The target is the Carrier domain-containing protein from Actinomycetes.

Target sequence: MSSDVTHTPVGAVTGGIAGEVTLADVLDVVGTILGIEDRVGTFDAATPLFGTLPELDSLAVLELLTALEDRFGITVEDDEVTGGLLETAGTLHEFVRARTR

Starting nanobody, numbered sequentially along the chain: EVQLVESGGGLVKPGGSLRLSCAASGFTISDYNMAWFRQAPGKEREFVSAITRVGLTFYADSVKGRFTISRDNAKNSLYLQMNSLRAEDTAVYYCAAHSKSTVRFIFSLAYDYWGQGTLVTVSS

This is the structural model for those sequences.
């Protein structure tokens, strides 16, 4: 088994399968990039993102995706940036999770 | 061989409009991510707008709703329609291109090719 990637804890760091990116891991990046760390703890998979969060404008989308690339070691191609990717916290989480492992 | 040549800059009153053009040669613009940047006197060059190889568009918050990026593949040209111009839009506007496909390069200054710029002055 590869070792777990150590992150700053949000709740139980070892709560998932080792190396599996959790919703909380993704939301930590969202909170940091958008400056809403105090609010992301209330988000769940159904929480709407793009079009609902005023902090998430088009430039913030690019900044967020770049931060996710750096944090999770994934590559986001420009043609993958579609309307559904950032629809909810859950769709963003699944996008990141699908590219890590 | 590779050139980007901007045109269409000039003096315009606040609330006015300008259309910038960027003629590309030496490569096919539809294979590239294209962007506009601007540099106001005494300031750092900043991202304005981009259009990706597949036609997705992005805008800096300061120009969103007022500026529209487009391209004409047949003329191998990039455009920036600028409406509702304000004094703070005064800058030299640069056309840029890169072939990299990852999102991190869209708003960075790491573009492969740059034009010489066209001056836009918004003043009473």
């Amino acid at each position: 088994m590869s070792s777990d990637v150590t992150h700053t804890p949000v709740g139980a760091v070892t709560g998932g399968i080792a190396g599996e990116v959790t919703l909380a891991d993704v939301l930590d990046v969202v909170g940091t990039i958008l400056g809403i760390e105090d609010r992301v703890g209330t988000f769940d998979a159904a929480t709407p993102l793009f079009g609902t969060l005023p902090e998430l404008d088009s430039l913030a989308v690019l900044e967020l995706l770049t931060a996710l690339e750096d944090r999770f070691g994934i590559t986001v191609e420009d043609d993958e940036v579609t309307g559904g990717l950032l629809e909810t916290a859950g769709t963003l989480h699944e996008f990141v999770r699908a590219r890590t492992r | 061989e590779v050139q980007l040549v901007e045109s269409g800059g000039g003096l315009v009153k606040p609330g006015g409009s300008l259309r910038l053009s960027c003629a590309a040669s030496g490569f096919t613009i539809s294979d590239y991510n294209m962007a506009w940047f601007r540099q106001a006197p005494g300031k750092e060059r900043e991202f304005v707008s981009a259009i990706t190889r597949v036609g997705l568009t992005f805008y800096a918050d300061s120009v969103k709703g007022r500026f529209t990026i487009s391209r004409d593949n047949a003329k191998n040209s990039l455009y920036l329609q600028m409406n509702s111009l304000r004094a703070e839009d005064t800058a030299v506007y640069y056309c840029a291109a890169h072939s990299k496909s990852t999102v991190r390069f869209i708003f960075s200054l790491a573009y492969d090719y740059w034009g010489q710029g066209t001056l836009v002055t918004v003043s009473s």

Every structure and every effect on binding described here is a computational prediction, not a measurement.

Problem: Does the binder's S101->R variant show enhanced affinity over the starting design?

Solution: No, predicted affinity is comparable. With either serine or arginine at this CDR3 position, the nanobody cannot be placed reliably on the target, so there are no contacts to compare. The starting design remains our baseline.

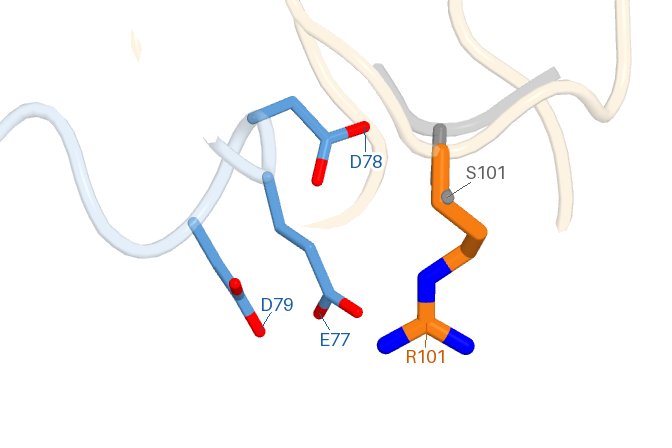
S101->R near target E77, D78 and D79, with the old side chain gray, the new one orange and target residues blue. In every panel, a dashed line is a polar contact in that particular model; the text follows the consensus of the predictions, so the two can differ.

Problem: Suppose we make D31->S in CDR1 and F58->Y in CDR2. Worth it?

Solution: Probably, yes. A gain in binding is predicted, and a defined pose emerges. Binder Y58 rests against target S58 and L62, while binder S31 makes no lasting contact. Removing a negative charge may suit this acidic target, but we cannot separate the two edits. Both enter the baseline.

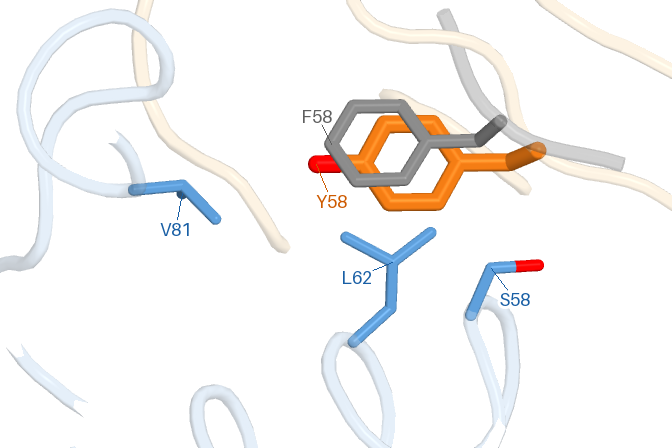
F58->Y with target S58, L62 and V81.

Problem: On this new baseline, is the S101->R variant a stronger binder?

Solution: No, it is predicted to be weaker. Binder S101 hydrogen-bonds to target E77 and pairs backbone to backbone with target D78. Arginine looks a natural partner for these acids, yet the pose becomes uncertain. Opposite charge alone is apparently not enough here, and serine stays.

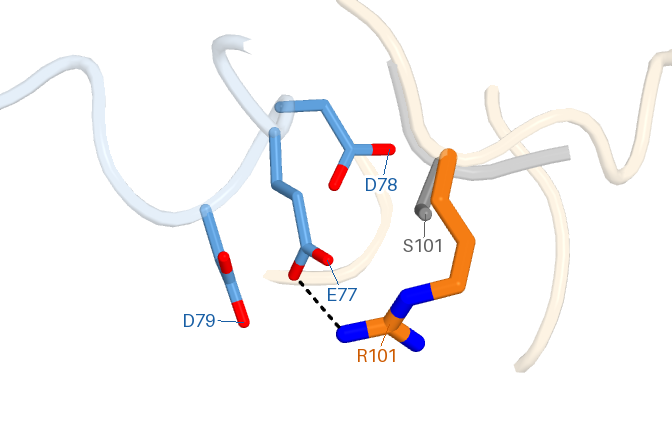
S101->R beside target E77, D78 and D79.

Problem: Do R53->H and V103->P together affect how the binder binds the target?

Solution: They seem to: predicted binding weakens sharply, and no reliable pose remains. In the baseline, R53 of CDR2 forms a salt bridge with target D78. V103 of CDR3 lies against target L65, V76 and D78, and its backbone hydrogen-bonds to that of V76. Histidine is shorter than arginine and mostly neutral, and proline lacks a backbone NH, so either could be responsible. We keep neither.

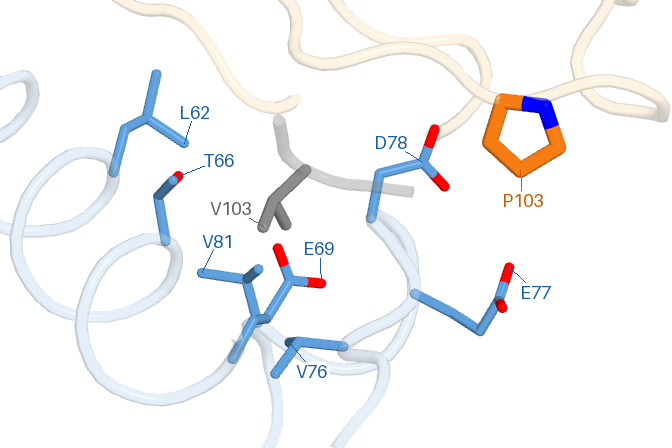
V103->P overlaid on the baseline pose, with target residues including L62, V76 and D78.

Problem: Briefly, what do S101->L and V103->L do to binding?

Solution: They are predicted to impair it severely, leaving the binder's placement in doubt. Leucine at 101 cannot reproduce serine's hydrogen bond to target E77. At 103 it preserves hydrophobicity, but is longer and differently branched than valine and may fit poorly against target L65 and V76. The baseline stands.

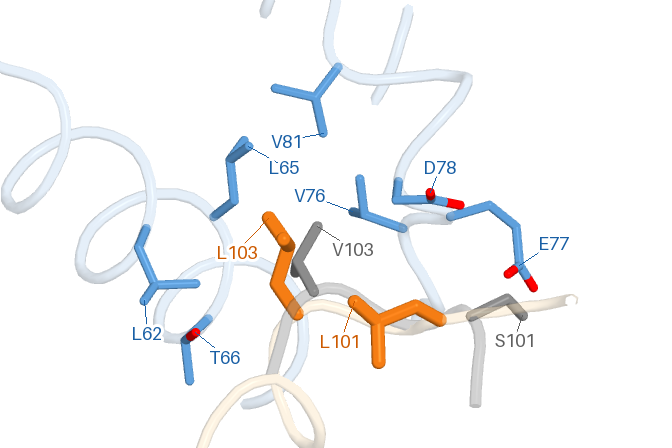
S101->L and V103->L among target residues including L65, V76, E77 and D78.

Problem: Is T102->S likely to be harmful to binding?

Solution: No, it is predicted to be beneficial. Threonine at this CDR3 position leans on target T75, whereas serine hydrogen-bonds to target E69. Losing the methyl group plausibly frees the hydroxyl to reach that carboxylate. Although binder V103 gives up its contact with target D78, this candidate becomes the baseline.

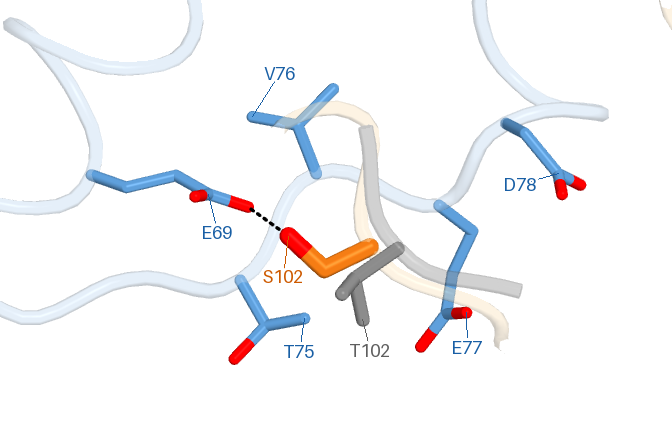
T102->S with target E69 and the stretch from T75 to D78.

Problem: Does the candidate with S102->Y and R104->H show enhanced affinity over the baseline?

Solution: No, predicted affinity is greatly diminished, and the pose is unresolved. Baseline S102 hydrogen-bonds to target E69, while its neighbour R104 lies along target T66 and forms salt bridges with E69 and D70. A bulky ring and a lost charge could each disrupt this hold on an acidic helix. Both edits are dropped.

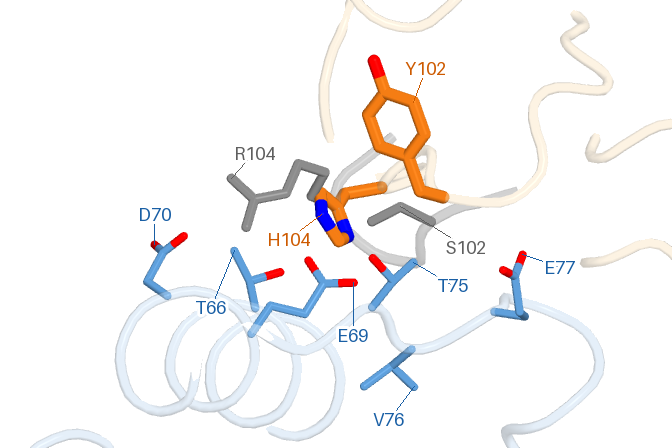
S102->Y and R104->H overlaid on the baseline pose, near target T66, E69, D70 and T75.

Problem: Consider N33->R in the binder's CDR1. Is it worth making?

Solution: Probably not; binding is predicted to fall. Asparagine's hydrogen bond to target D78 becomes a salt bridge, and binder R53 gains another with target D79. However, binder S101 trades its side-chain hydrogen bond to target E77 for a backbone one, and binder F107 loses touch with target E63. Accommodating the long arginine may cost more than the new charge pairs return. N33 stays.

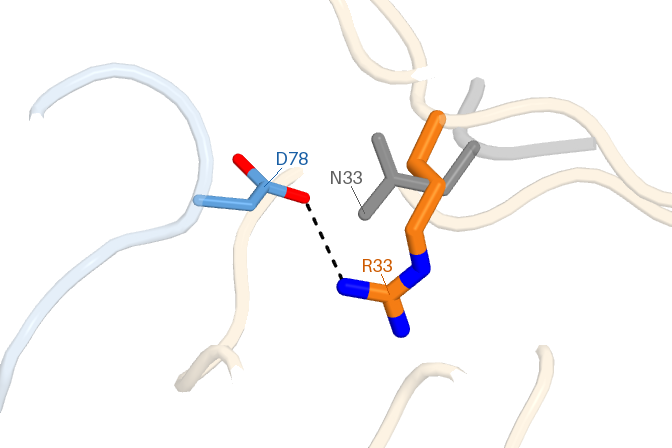
N33->R beside target D78.

Problem: Is the F107->K variant a stronger binder?

Solution: No, it is modelled as far weaker, with no settled pose. F107 in CDR3 covers L59, L62 and E63 on a target helix. Lysine could in principle pair with the glutamate, but the leucines probably need a broad nonpolar partner. We retain the ring.

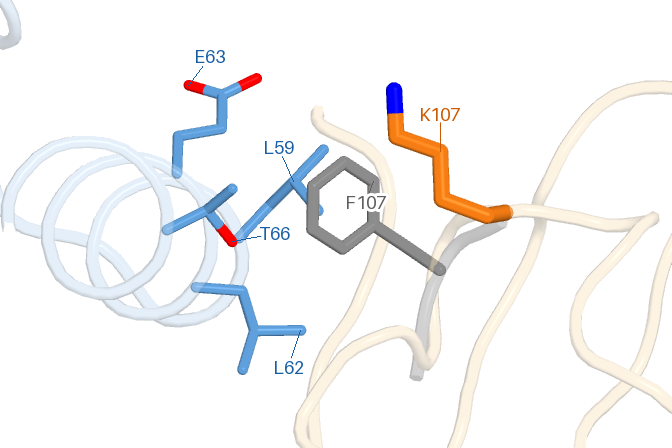
F107->K overlaid on the baseline pose, with target L59, L62, E63 and T66.

Problem: Can you tell whether V54->I with Y58->F affects binding?

Solution: It doesn't appear to in the prediction. Either side chain at binder position 54 touches target D79, and either ring at 58 meets target S58 and L62. This suggests that the tyrosine hydroxyl contributes little. The baseline is unchanged.

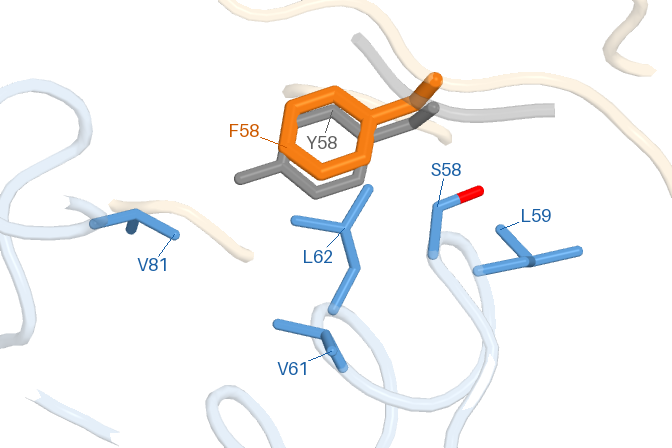
Y58->F with target S58, L59, V61, L62 and V81.

Problem: In brief, how do H98->T and S101->R bear on binding?

Solution: They improve predicted binding, and both join the baseline. Binder R101 keeps the backbone bond to target D78, lies against E77 and forms salt bridges with E77, D78 and D79. Position 98 in CDR3 has no persistent target contact before or after. Since arginine alone hurts in the third candidate, context seems to matter: T98, the S102 acquired since, or both may help the loop present it.

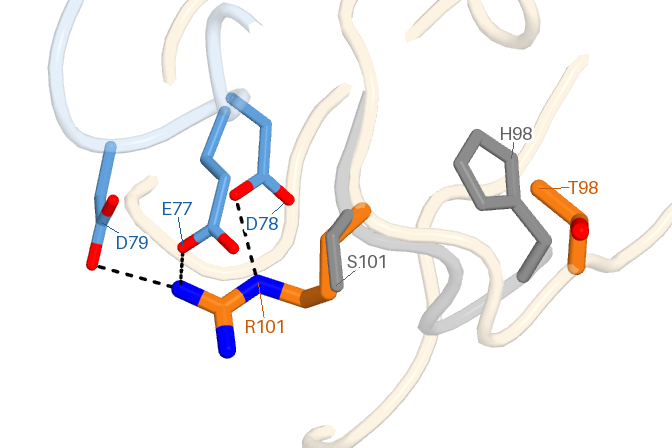
H98->T and S101->R with target E77, D78 and D79.

Problem: Is Y58->W likely to harm binding?

Solution: Yes, it is predicted to be harmful. Tryptophan keeps the contacts with target S58 and L62 and adds V61 and V81, while binder T52 now reaches target D78. These contacts do not explain the decline, and they remind us that touching more need not mean fitting better. Y58 stays.

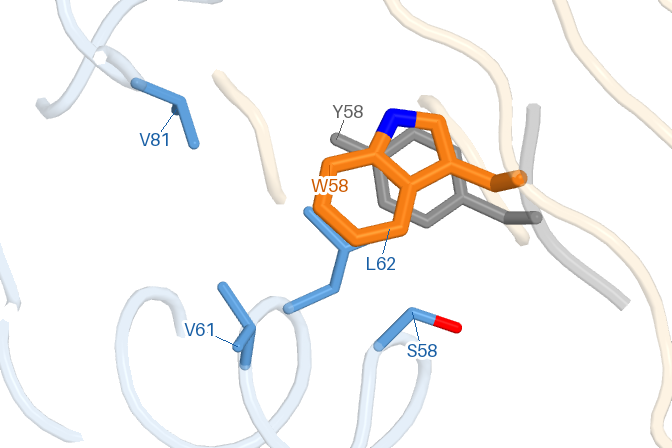
Y58->W with target S58, V61, L62 and V81.

Problem: Does combining T52->I and L56->N in CDR2 enhance affinity over the baseline?

Solution: No, computed affinity is comparable. Isoleucine reaches target D78, where threonine has no steady contact. Binder L56 only grazes target D78 and V81, and asparagine just brushes V81. These changes bring no net gain, so neither is carried forward.

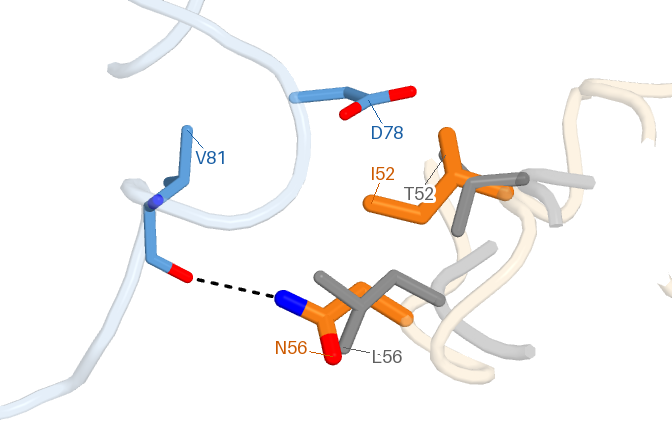
T52->I and L56->N near target D78 and V81.

Problem: What about N33->T together with T52->I? Worth it?

Solution: Probably not; binding is expected to drop. Binder I52 again meets target D78, but T33 only skims that aspartate, to which N33 hydrogen-bonds. Because the previous candidate tolerates I52, the lost bond is the likelier cause, though this is not isolated. We keep the baseline.

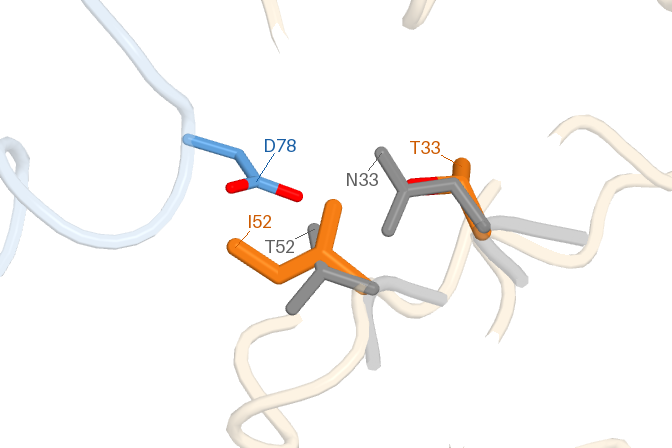
N33->T and T52->I around target D78.

Problem: Does S102->F make a stronger binder?

Solution: No, a much weaker one is predicted, and its position on the target is unclear. Phenylalanine cannot supply serine's hydrogen bond to target E69 and probably crowds the site. With threonine also behind serine, and tyrosine part of an earlier losing pair, a small polar residue seems preferred. S102 remains.

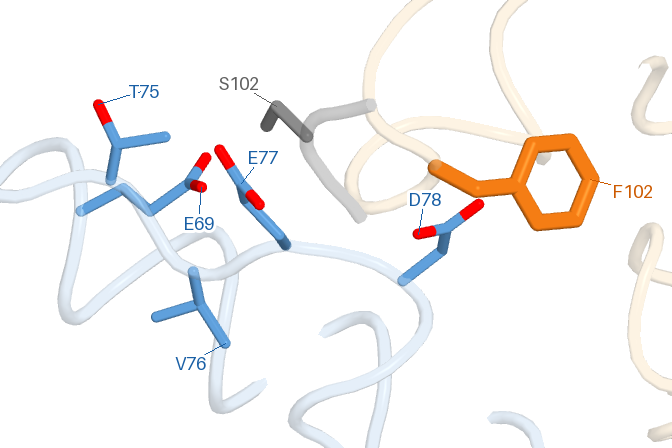
S102->F overlaid on the baseline pose, with target E69 and T75 through D78.

Problem: Does L56->D affect how the binder holds the target?

Solution: Apparently not; predicted binding is about the same. Glancing contacts with target D78 and V81 give way to equally faint ones with D78 and T82, and binder I106 gains contact with target D78. Position 56 seems peripheral enough to tolerate even a negative charge. The baseline keeps leucine.

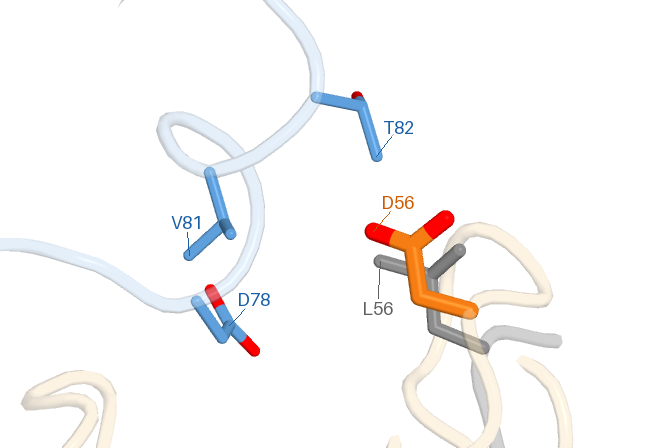
L56->D with target D78, V81 and T82.

Problem: Briefly, what do T52->I and Y111->Q mean for binding?

Solution: A predicted improvement, and both enter the baseline. Binder I52 adds its contact with target D78, and binder Y59 gains a backbone hydrogen bond to target S58. Neither residue at CDR3 position 111 steadily touches the target. I52 brings no gain in its earlier pairings, so an indirect effect of Q111 is possible, but the credit belongs to the pair.

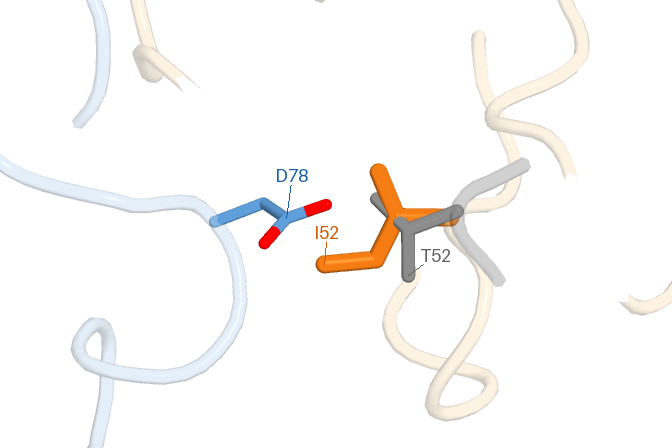
T52->I beside target D78.

Problem: Are R101->K and V103->M likely to be harmful to binding?

Solution: Yes, a large loss is predicted, with no dependable pose. Lysine keeps the charge but lacks the broad guanidinium group that arginine offers target E77, D78 and D79. Methionine is longer and more flexible than the valine seated on target L65 and V76. Either change could be at fault, and both are discarded.

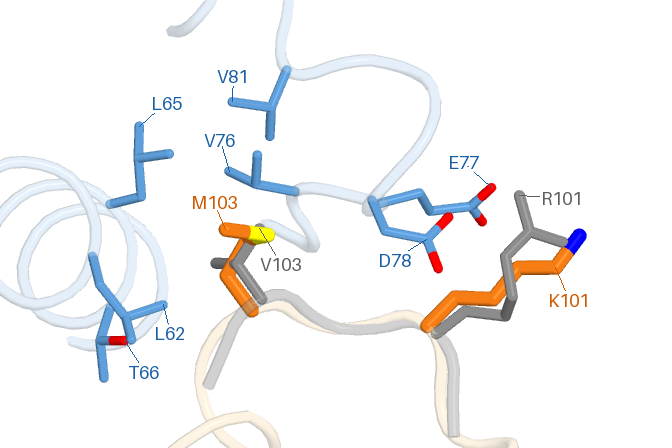
R101->K and V103->M among target residues including L65, V76, E77 and D78.

Problem: Does the candidate with R101->S and F107->Y show enhanced affinity over the baseline?

Solution: No, modelled affinity is comparable. Binder S101 loses the salt bridges but hydrogen-bonds to target E77 and keeps the backbone bond with D78. Binder Y107 still covers target L59, L62 and E63, and turns a packing contact with T66 into a hydrogen bond. The edits may offset each other, or each may matter little. The baseline holds.

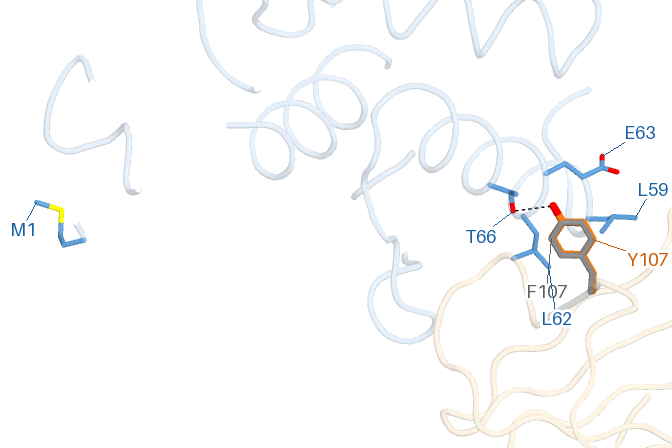
F107->Y with target M1, L59, L62, E63 and T66.

The best design overall is the seventeenth candidate, carrying D31->S, T52->I, F58->Y, H98->T, S101->R, T102->S and Y111->Q. It has a confidently modelled interface and is predicted to bind far better than the start.

Final sequence: EVQLVESGGGLVKPGGSLRLSCAASGFTISSYNMAWFRQAPGKEREFVSAIIRVGLTYYADSVKGRFTISRDNAKNSLYLQMNSLRAEDTAVYYCAATSKRSVRFIFSLAQDYWGQGTLVTVSS

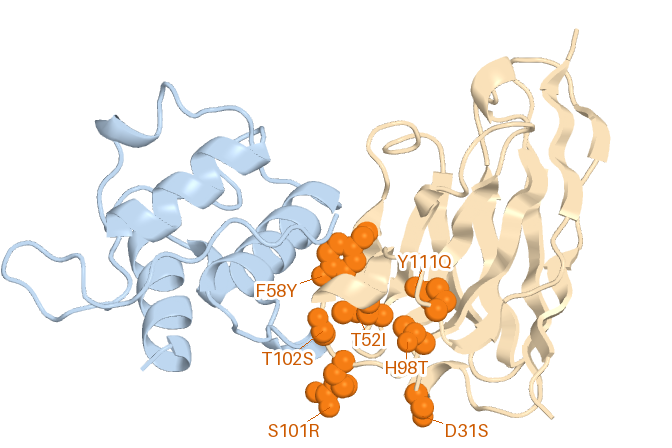
The final complex, with the target pale blue, the binder pale orange and side chains that differ from the start as orange spheres.

So what does this target want? The predictions favor a CDR3 that serves both its hydrophobic and its acidic surfaces. For the former, they favor an aromatic ring at binder 107 over target L59 and L62, with binder I106 and a tyrosine or phenylalanine at 58 also meeting target L62. Compact valine at binder 103 sits on target L65 and V76 and pairs with the V76 backbone. Every candidate replacing it fares far worse, though always alongside a second edit.

For the acids, the predictions favor a small serine at binder 102 facing target E69, arginine at 104 spanning target E69 and D70, and binder N33, I52 and R53 around target D78. Binder 101 pairs with the D78 backbone as serine or, in a suitable loop context, arginine. The framework adds F47 against target L59 and K64 opposite target D57, though no edit tests these.

The predictions argue against bulky rings at binder 102, lysine at 107, tryptophan at 58 and arginine at 33, while 54 and 56 appear tolerant. Above all, they favor side chains that fit their site over simply adding positive charge or contact area.